# Substitutions in a minibinder against a DUF6984 protein

The target was a DUF6984 family protein from Alphaproteobacteria. Its binding site spanned strands and loops, mixing aromatic and aliphatic side chains with acidic ones.

Target sequence: MSVESPHHDHDGLRRLRSSEIALLKELLSKCSSLHLIDGGLDDILVRDMNDGGMGSILFSGDENRIIGGSIVDADYFDSDGVLVNISVNVDNSGKIYEVDFWKVDFSPLLVYPCPDSIKIHPTPVQCSTISG

Starting 75-residue minibinder: QLTEAERLIEEALAAFPSVPSQSIVYAVEKAEERGKLDLLRSYVEDFRKLAPSLSPGEAEIEQKRVMREAMAEIQ

Every structure and binding outcome here was a prediction from a computed interface, and none was measured.

The target's strands supplied E98, D100 and W102, and its loops supplied D51, I67, V104, D105 and F106. The binder faced them with loop residues V19 and P20, helix 2 (Q22, S23, Y26) and helix 4 (I61, K64, M67, R68, M71). Each trial modified the incumbent, the best design so far, and was judged against it.

## Trial 1: Q22→P, S55→Y, K64→I

The predicted affinity with Q22→P, S55→Y and K64→I trailed the starting design's by a wide margin. Binder K64 had formed a salt bridge with target D100 and lain against W102, while binder Q22 had met target V104 and loop residue S55 had no steady partner. The variant could not be placed reliably. Losing the charge and putting proline in a helix were both plausible causes.

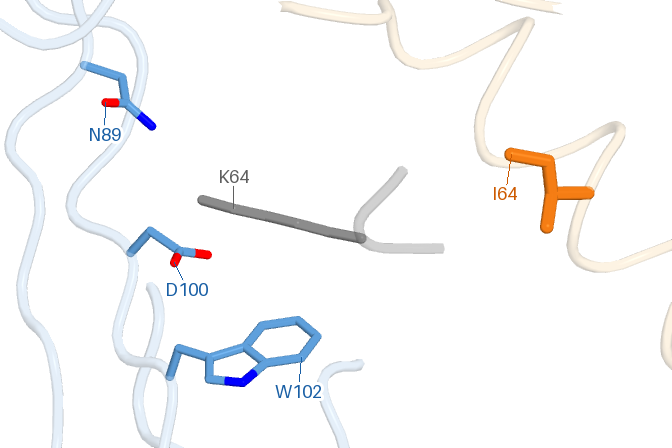
K64→I overlaid on the earlier pose near target N89, D100 and W102, with the old side chain gray, the new one orange and target residues blue. Only one of the repeated predictions is pictured each time, with dashes for its possible hydrogen bonds; the discussion ignores those that don't recur across predictions.

## Trial 2: G57→E, M71→L

Following G57→E and M71→L, the binder was predicted to bind far more weakly. On helix 4, G57 had grazed target I67 and M71 had rested on target F106. No dependable pose emerged, so a poorer fit of branched leucine against that ring remained a guess.

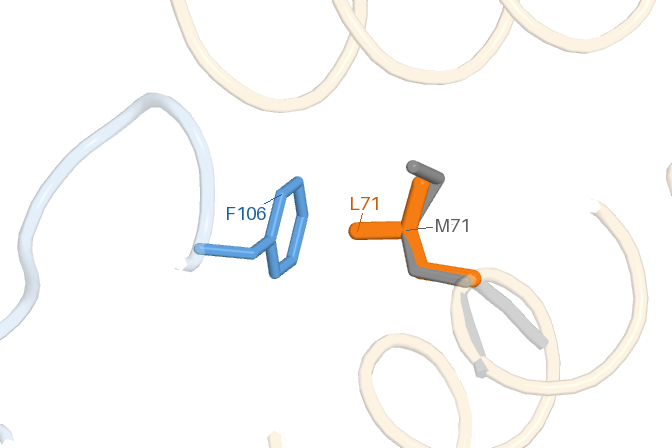
M71→L overlaid on the earlier pose beside target F106.

## Trial 3: Q22→Y, K64→H, R68→V

With Q22→Y, K64→H and R68→V, predicted affinity dropped sharply. Binder R68 had reached target D51 and W102. Replacing it and K64 removed two positive charges facing acidic residues, which may have mattered more than the added bulk near target V104, though the variant's placement was uncertain.

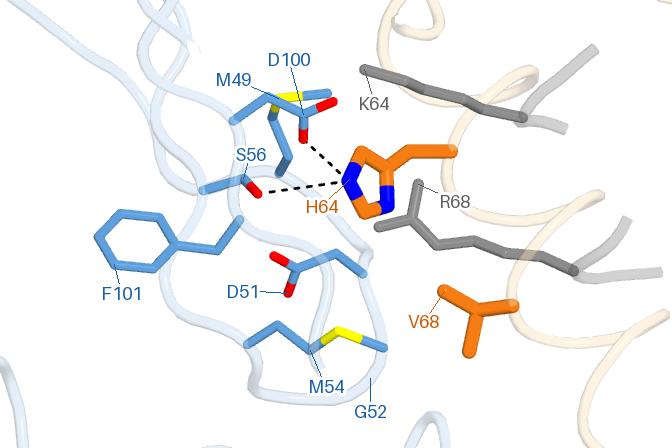
R68→V and K64→H near target D51, M54, S56 and D100.

## Trial 4: Q22→M, S23→H

The modelled affinity with Q22→M and S23→H fell far short of the incumbent's. Binder S23 had nestled against target W102 and F106, hydrogen bonding to W102 and the V104 backbone. A histidine ring may have been too large there, but the pose was unresolved and the neighboring methionine could also have contributed.

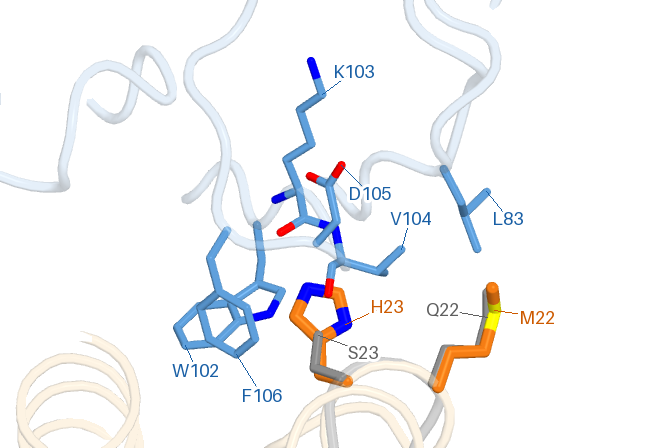
S23→H and Q22→M overlaid on the earlier pose near target L83, W102, V104 and F106.

## Trial 5: R68→S, M71→F

After R68→S and M71→F, binding was expected to be much weaker. The model found no convincing arrangement. Serine probably lacked arginine's reach toward target D51 and W102, and rigid phenylalanine may have suited target F106 less than flexible methionine had.

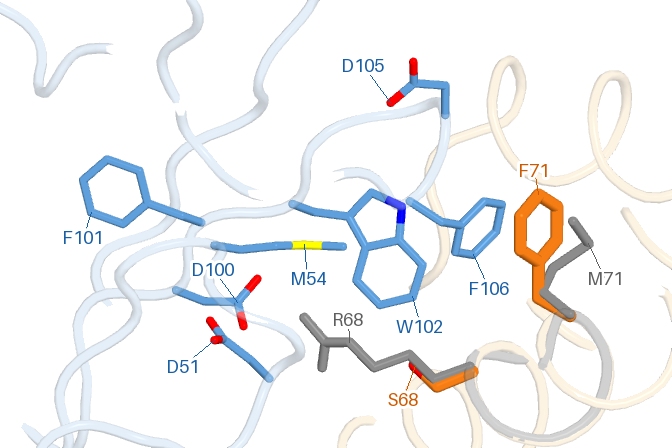
R68→S and M71→F overlaid on the earlier pose near target D51, W102 and F106.

## Trial 6: P20→L, E60→L, M71→S

P20→L, E60→L and M71→S sent predicted affinity steeply down. Binder position 20 left target W102 for N85 and H121, binder position 71 traded target F106 for W102, and the leucine at 60 only brushed target G68 to S70. Binder Y26 gained target V104, but binder Q22 and S23 lost it, suggesting that the disturbance spread to helix 2.

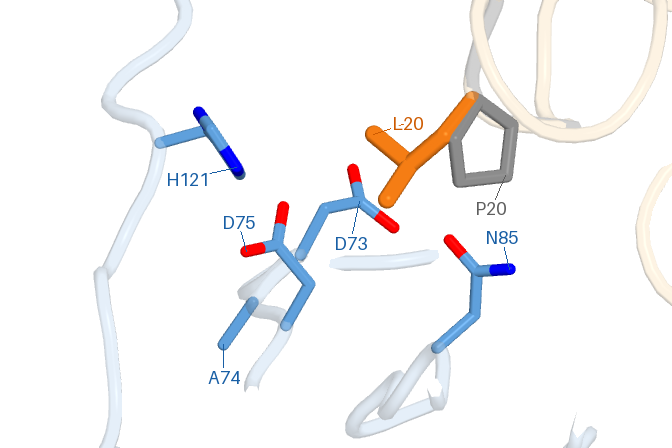
P20→L near target D75, N85 and H121, with the old binder overlaid on the new pose.

## Trial 7: G57→R, E60→L

The computed affinity with G57→R and E60→L trailed the incumbent's. The pose shifted: binder L60 took over target I67 from binder I61, and binder K64 gained target D51 and S56. However, binder M67 and R68 lost target W102, and the new arginine sat near target R47. Lost packing and charge repulsion may have outweighed the gains.

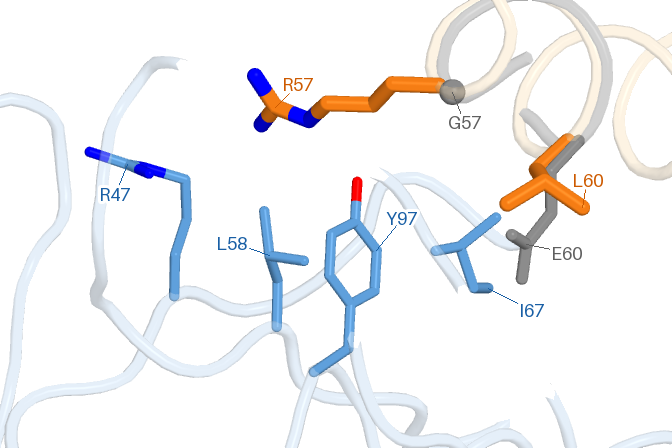
G57→R and E60→L near target R47, I67 and Y97, with the old binder overlaid on the new pose.

## Trial 8: V19→I, K64→E

Following V19→I and K64→E, predicted binding was far weaker. Both original side chains had touched target W102, and the variant had no trustworthy pose. Placing glutamate opposite target D100 likely turned attraction into repulsion, although the larger loop residue could not be excluded as a cause.

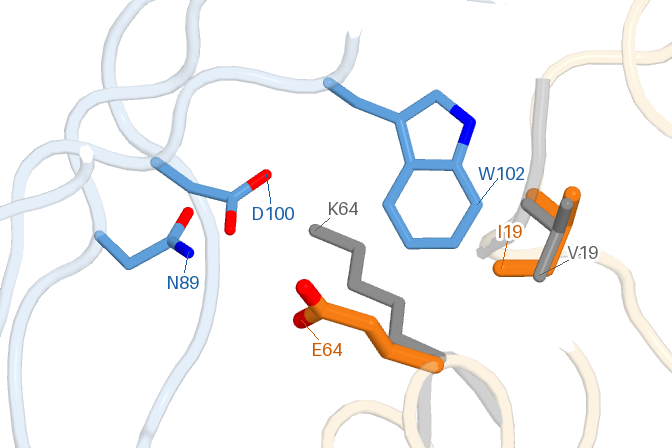
K64→E and V19→I overlaid on the earlier pose near target N89, D100 and W102.

## Trial 9: P20→L, Q75→Y

With P20→L and Q75→Y, predicted affinity went down. The binder's terminal tyrosine settled against target D105, which glutamine had only skimmed, while binder L20 moved to target D75 and H121. In the shifted pose, binder V19 lost target W102, and binder S23 swapped its hydrogen bond to that ring for one to target N85. Proline may have helped hold the loop against the tryptophan.

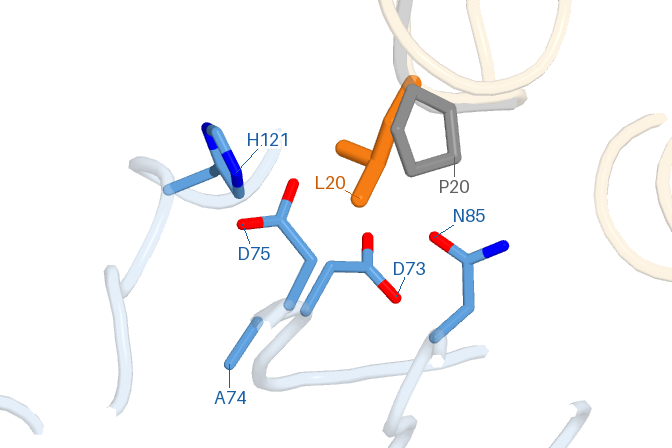
P20→L beside target D75, N85 and H121, with the old binder overlaid on the new pose.

## Trial 10: Q22→L, E58→M, M71→L

The affinity predicted for Q22→L, E58→M and M71→L lay far below the incumbent's. The new side chains were hydrophobic, like nearby target V104, I67 and F106, yet no reliable complex emerged. Leucine at binder position 71 was again a suspect, but had never been tested alone.

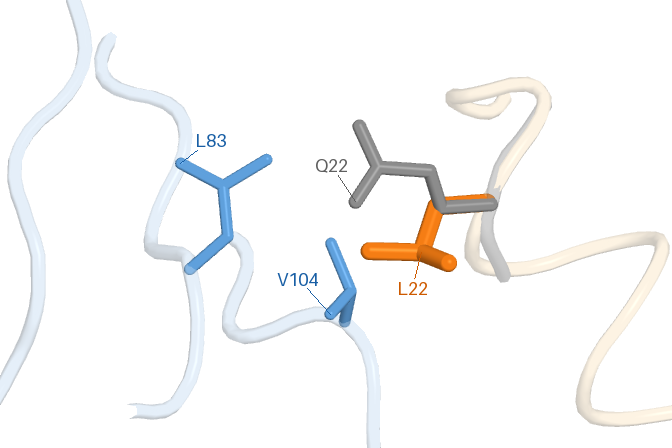
Q22→L overlaid on the earlier pose near target L83 and V104.

## Trial 11: E58→Y, E60→Q

After E58→Y and E60→Q, the binder was modelled to bind more weakly. Binder Y58 made fuller contact with target I67, position 60 still lacked a steady partner, and binder Q22 slipped off target V104. These small changes did not clearly explain the decline.

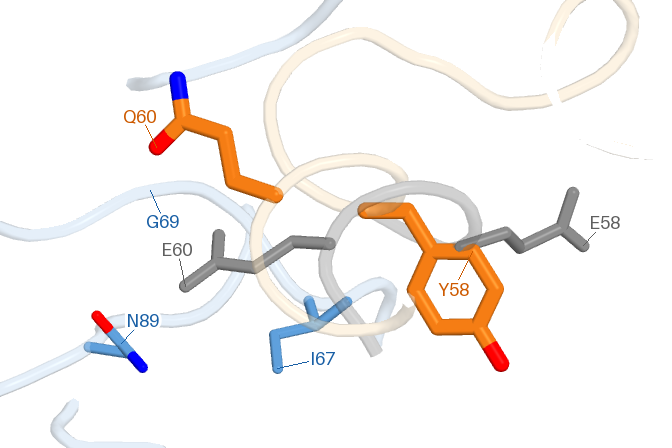
E60→Q and E58→Y near target I67, G69 and N89.

## Trial 12: E58→Q, K64→L, R68→L

E58→Q, K64→L and R68→L lowered predicted affinity. The binder adopted a different pose, with its L64 against target F106, its L68 against target W102 and V104, and its Q58 unengaged. Hydrophobic packing apparently did not repay the lost salt bridge to target D100. The starting design remained the incumbent.

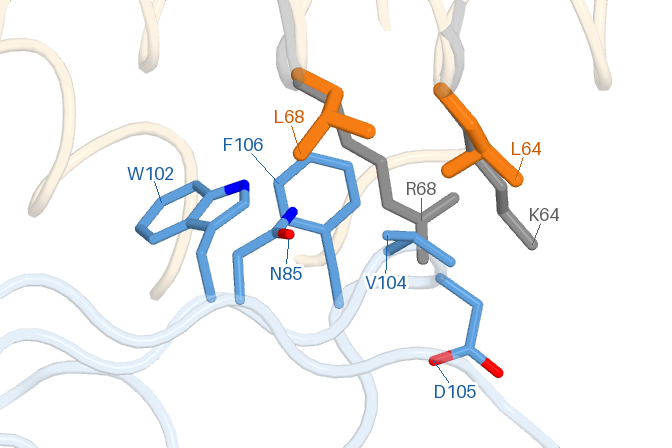
R68→L and K64→L near target W102, V104 and F106, with the old binder overlaid on the new pose.

## Trial 13: E60→K, I61→R

The predicted affinity conferred by E60→K and I61→R exceeded the incumbent's. Where glutamate had lacked a partner, binder K60 lay along target I67 and formed salt bridges with target E98 and D100. Binder R61 left target I67 and merely grazed Y97.

The pose shifted, letting binder K64 add a salt bridge to target D51 and a hydrogen bond to S56, while binder S23, M67 and R68 lost packing against target W102. Better charge matching probably outweighed those losses. Both substitutions were carried forward.

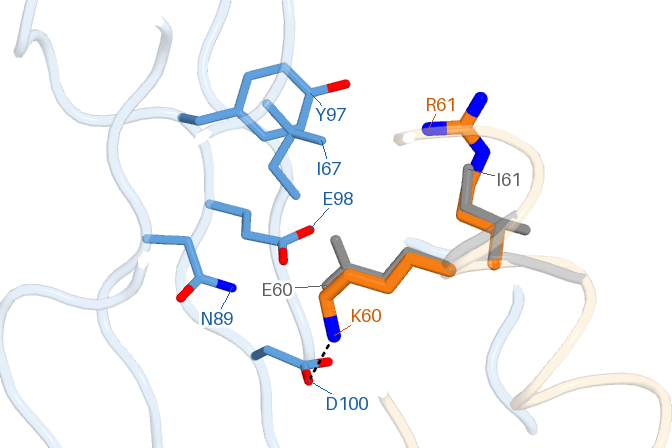
E60→K and I61→R near target I67, Y97, E98 and D100, with the old binder overlaid on the new pose.

## Trial 14: Q22→K, R68→S

Following Q22→K and R68→S, predicted binding was weaker than the new incumbent's. Binder K22 kept target V104 and added L83. Binder R68, however, had hydrogen bonded to the target's D51 backbone and packed against its D51, G52, M54 and F106, whereas serine scarcely reached M54 and F106. Shortening that side chain was the likelier cost.

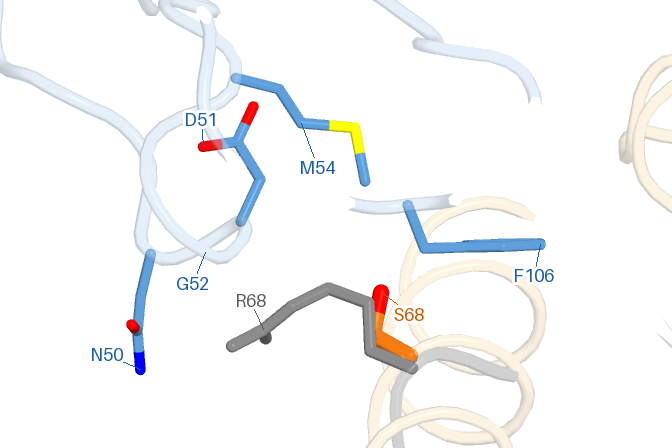
R68→S near target D51, G52, M54 and F106.

## Trial 15: Q22→A, S23→A, K64→R

With Q22→A, S23→A and K64→R, predicted affinity went up. Binder A22 only skimmed target L83 and V104, and binder A23 exchanged serine's hydrogen bonds for packing against target W102. Binder R64 kept the target's D100 salt bridge, F101 backbone hydrogen bond and W102 contact, but gave up D51, M54 and S56.

Elsewhere, binder M67 regained target W102, binder Y26 moved from target F106 to V104, and binder Q75 hydrogen bonded to the target's D105 backbone. Smaller helix 2 residues may have allowed a closer fit, and arginine's flat, charged tip generally suits tryptophan, but no substitution could be credited alone. All three were carried forward.

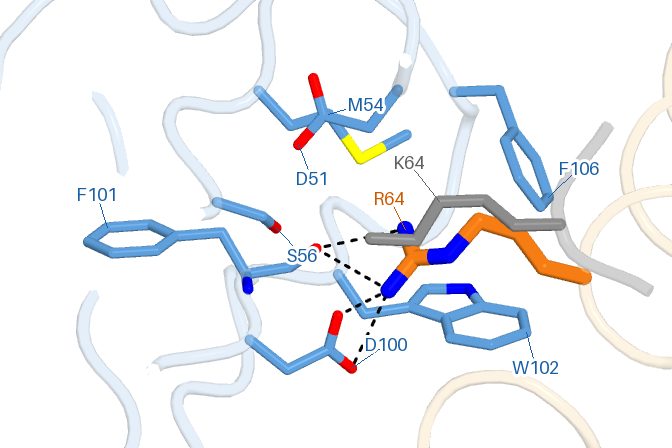
K64→R near target D51, D100, F101 and W102.

## Trial 16: A22→F, K60→R, M67→L

The computed affinity with A22→F, K60→R and M67→L lagged far behind the incumbent's. Binder F22 reached target N85, W102 and V104, and binder L67 kept methionine's aromatic partners. But the pose shifted: binder R60 bridged to target E98 without D100, and binder R64 lost its hydrogen bond to target F101. Keeping the positive charge apparently did not preserve the geometry, and the bulky phenylalanine may have helped displace it.

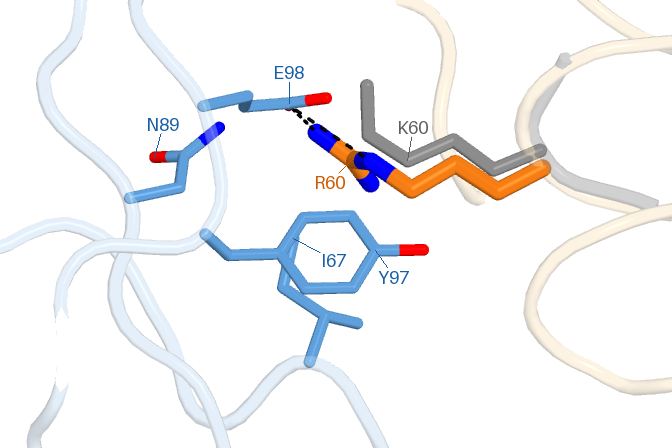
K60→R near target I67, N89, Y97 and E98, with the old binder overlaid on the new pose.

## Trial 17: A22→E, A23→S, K60→V

After A22→E, A23→S and K60→V, the binder was expected to bind much more weakly. Binder S23 recovered its hydrogen bonds and binder E22 touched target V104, but valine kept none of lysine's contacts with target I67, E98 and D100. As the pose shifted, binder R64 lost its hydrogen bond to target F101 and binder M67 lost target W102. The missing salt bridges probably mattered most.

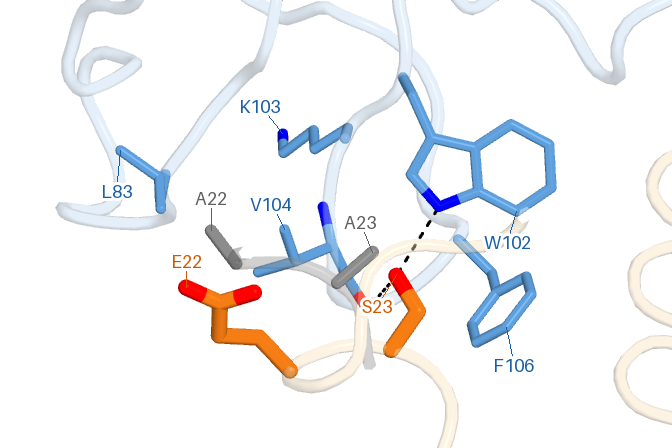
A23→S and A22→E near target L83, W102, V104 and F106.

## Trial 18: D38→S, G57→D

D38→S and G57→D left predicted affinity about level. Binder position 38, on helix 3, had no steady target contact before or after. Binder D57 gained a hydrogen bond to target Y97, perhaps worth little because water competes for such groups. The incumbent was retained.

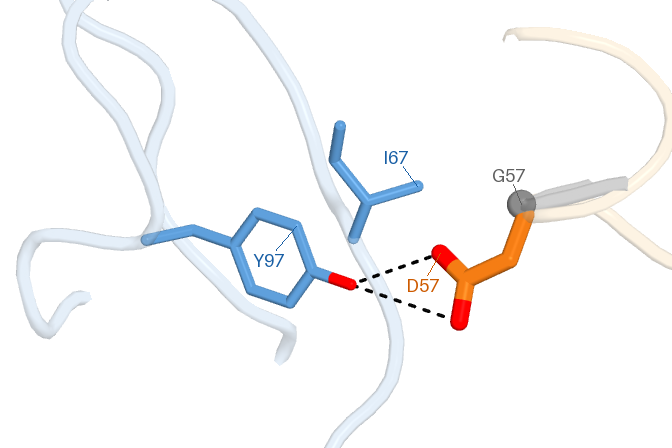
G57→D near target I67 and Y97.

## Trial 19: P20→N, M67→V, Q75→Y

The predicted affinity with P20→N, M67→V and Q75→Y fell far below the incumbent's. In a different pose, binder position 20 left target N85 and W102 for D75 and L83, and the shorter binder V67 lost target F106. Binder Y75 lay against target D105 and F106 but lacked glutamine's backbone hydrogen bond. Losing proline may again have loosened the loop, and valine is also a poor helix former.

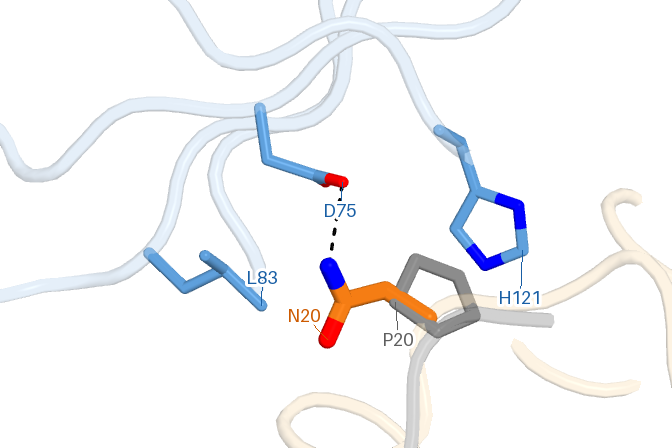
P20→N near target D75, L83 and H121, with the old binder overlaid on the new pose.

## The final design

The best design came from trial 15 and carried Q22→A, S23→A, E60→K, I61→R and K64→R. Its predicted binding was far stronger than the starting design's, and its interface was modelled with confidence.

Final sequence: QLTEAERLIEEALAAFPSVPSAAIVYAVEKAEERGKLDLLRSYVEDFRKLAPSLSPGEAKREQRRVMREAMAEIQ

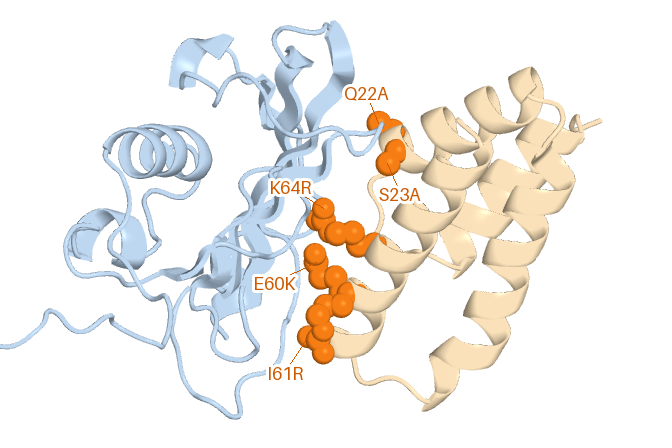
The whole final complex, with the target pale blue, the binder pale orange and side chains that differ from the start as orange spheres.

## What this target wanted from a binder

Because substitutions always came in groups, preferences at single positions remained inferences. The predictions favored long, positive side chains on helix 4: lysine at 60 for target E98 and D100, arginine or lysine at 64 for target D100 and W102, and arginine at 68 for the target's D51 backbone and F106.

They also favored close packing around target W102 and F106, supplied by binder V19, P20, a small residue at 23, and flexible methionines at 67 and 71. Binder Y26 and Q75 covered the target's V104–D105 stretch, and alanine sufficed at binder position 22.

The predictions disfavored variants that removed those positive charges, replaced binder P20 or either methionine, put bulky residues at 22 or 23, or brought arginine near target R47. Extra contacts at the edge of the site did not appear to compensate for disturbing its acidic and aromatic center.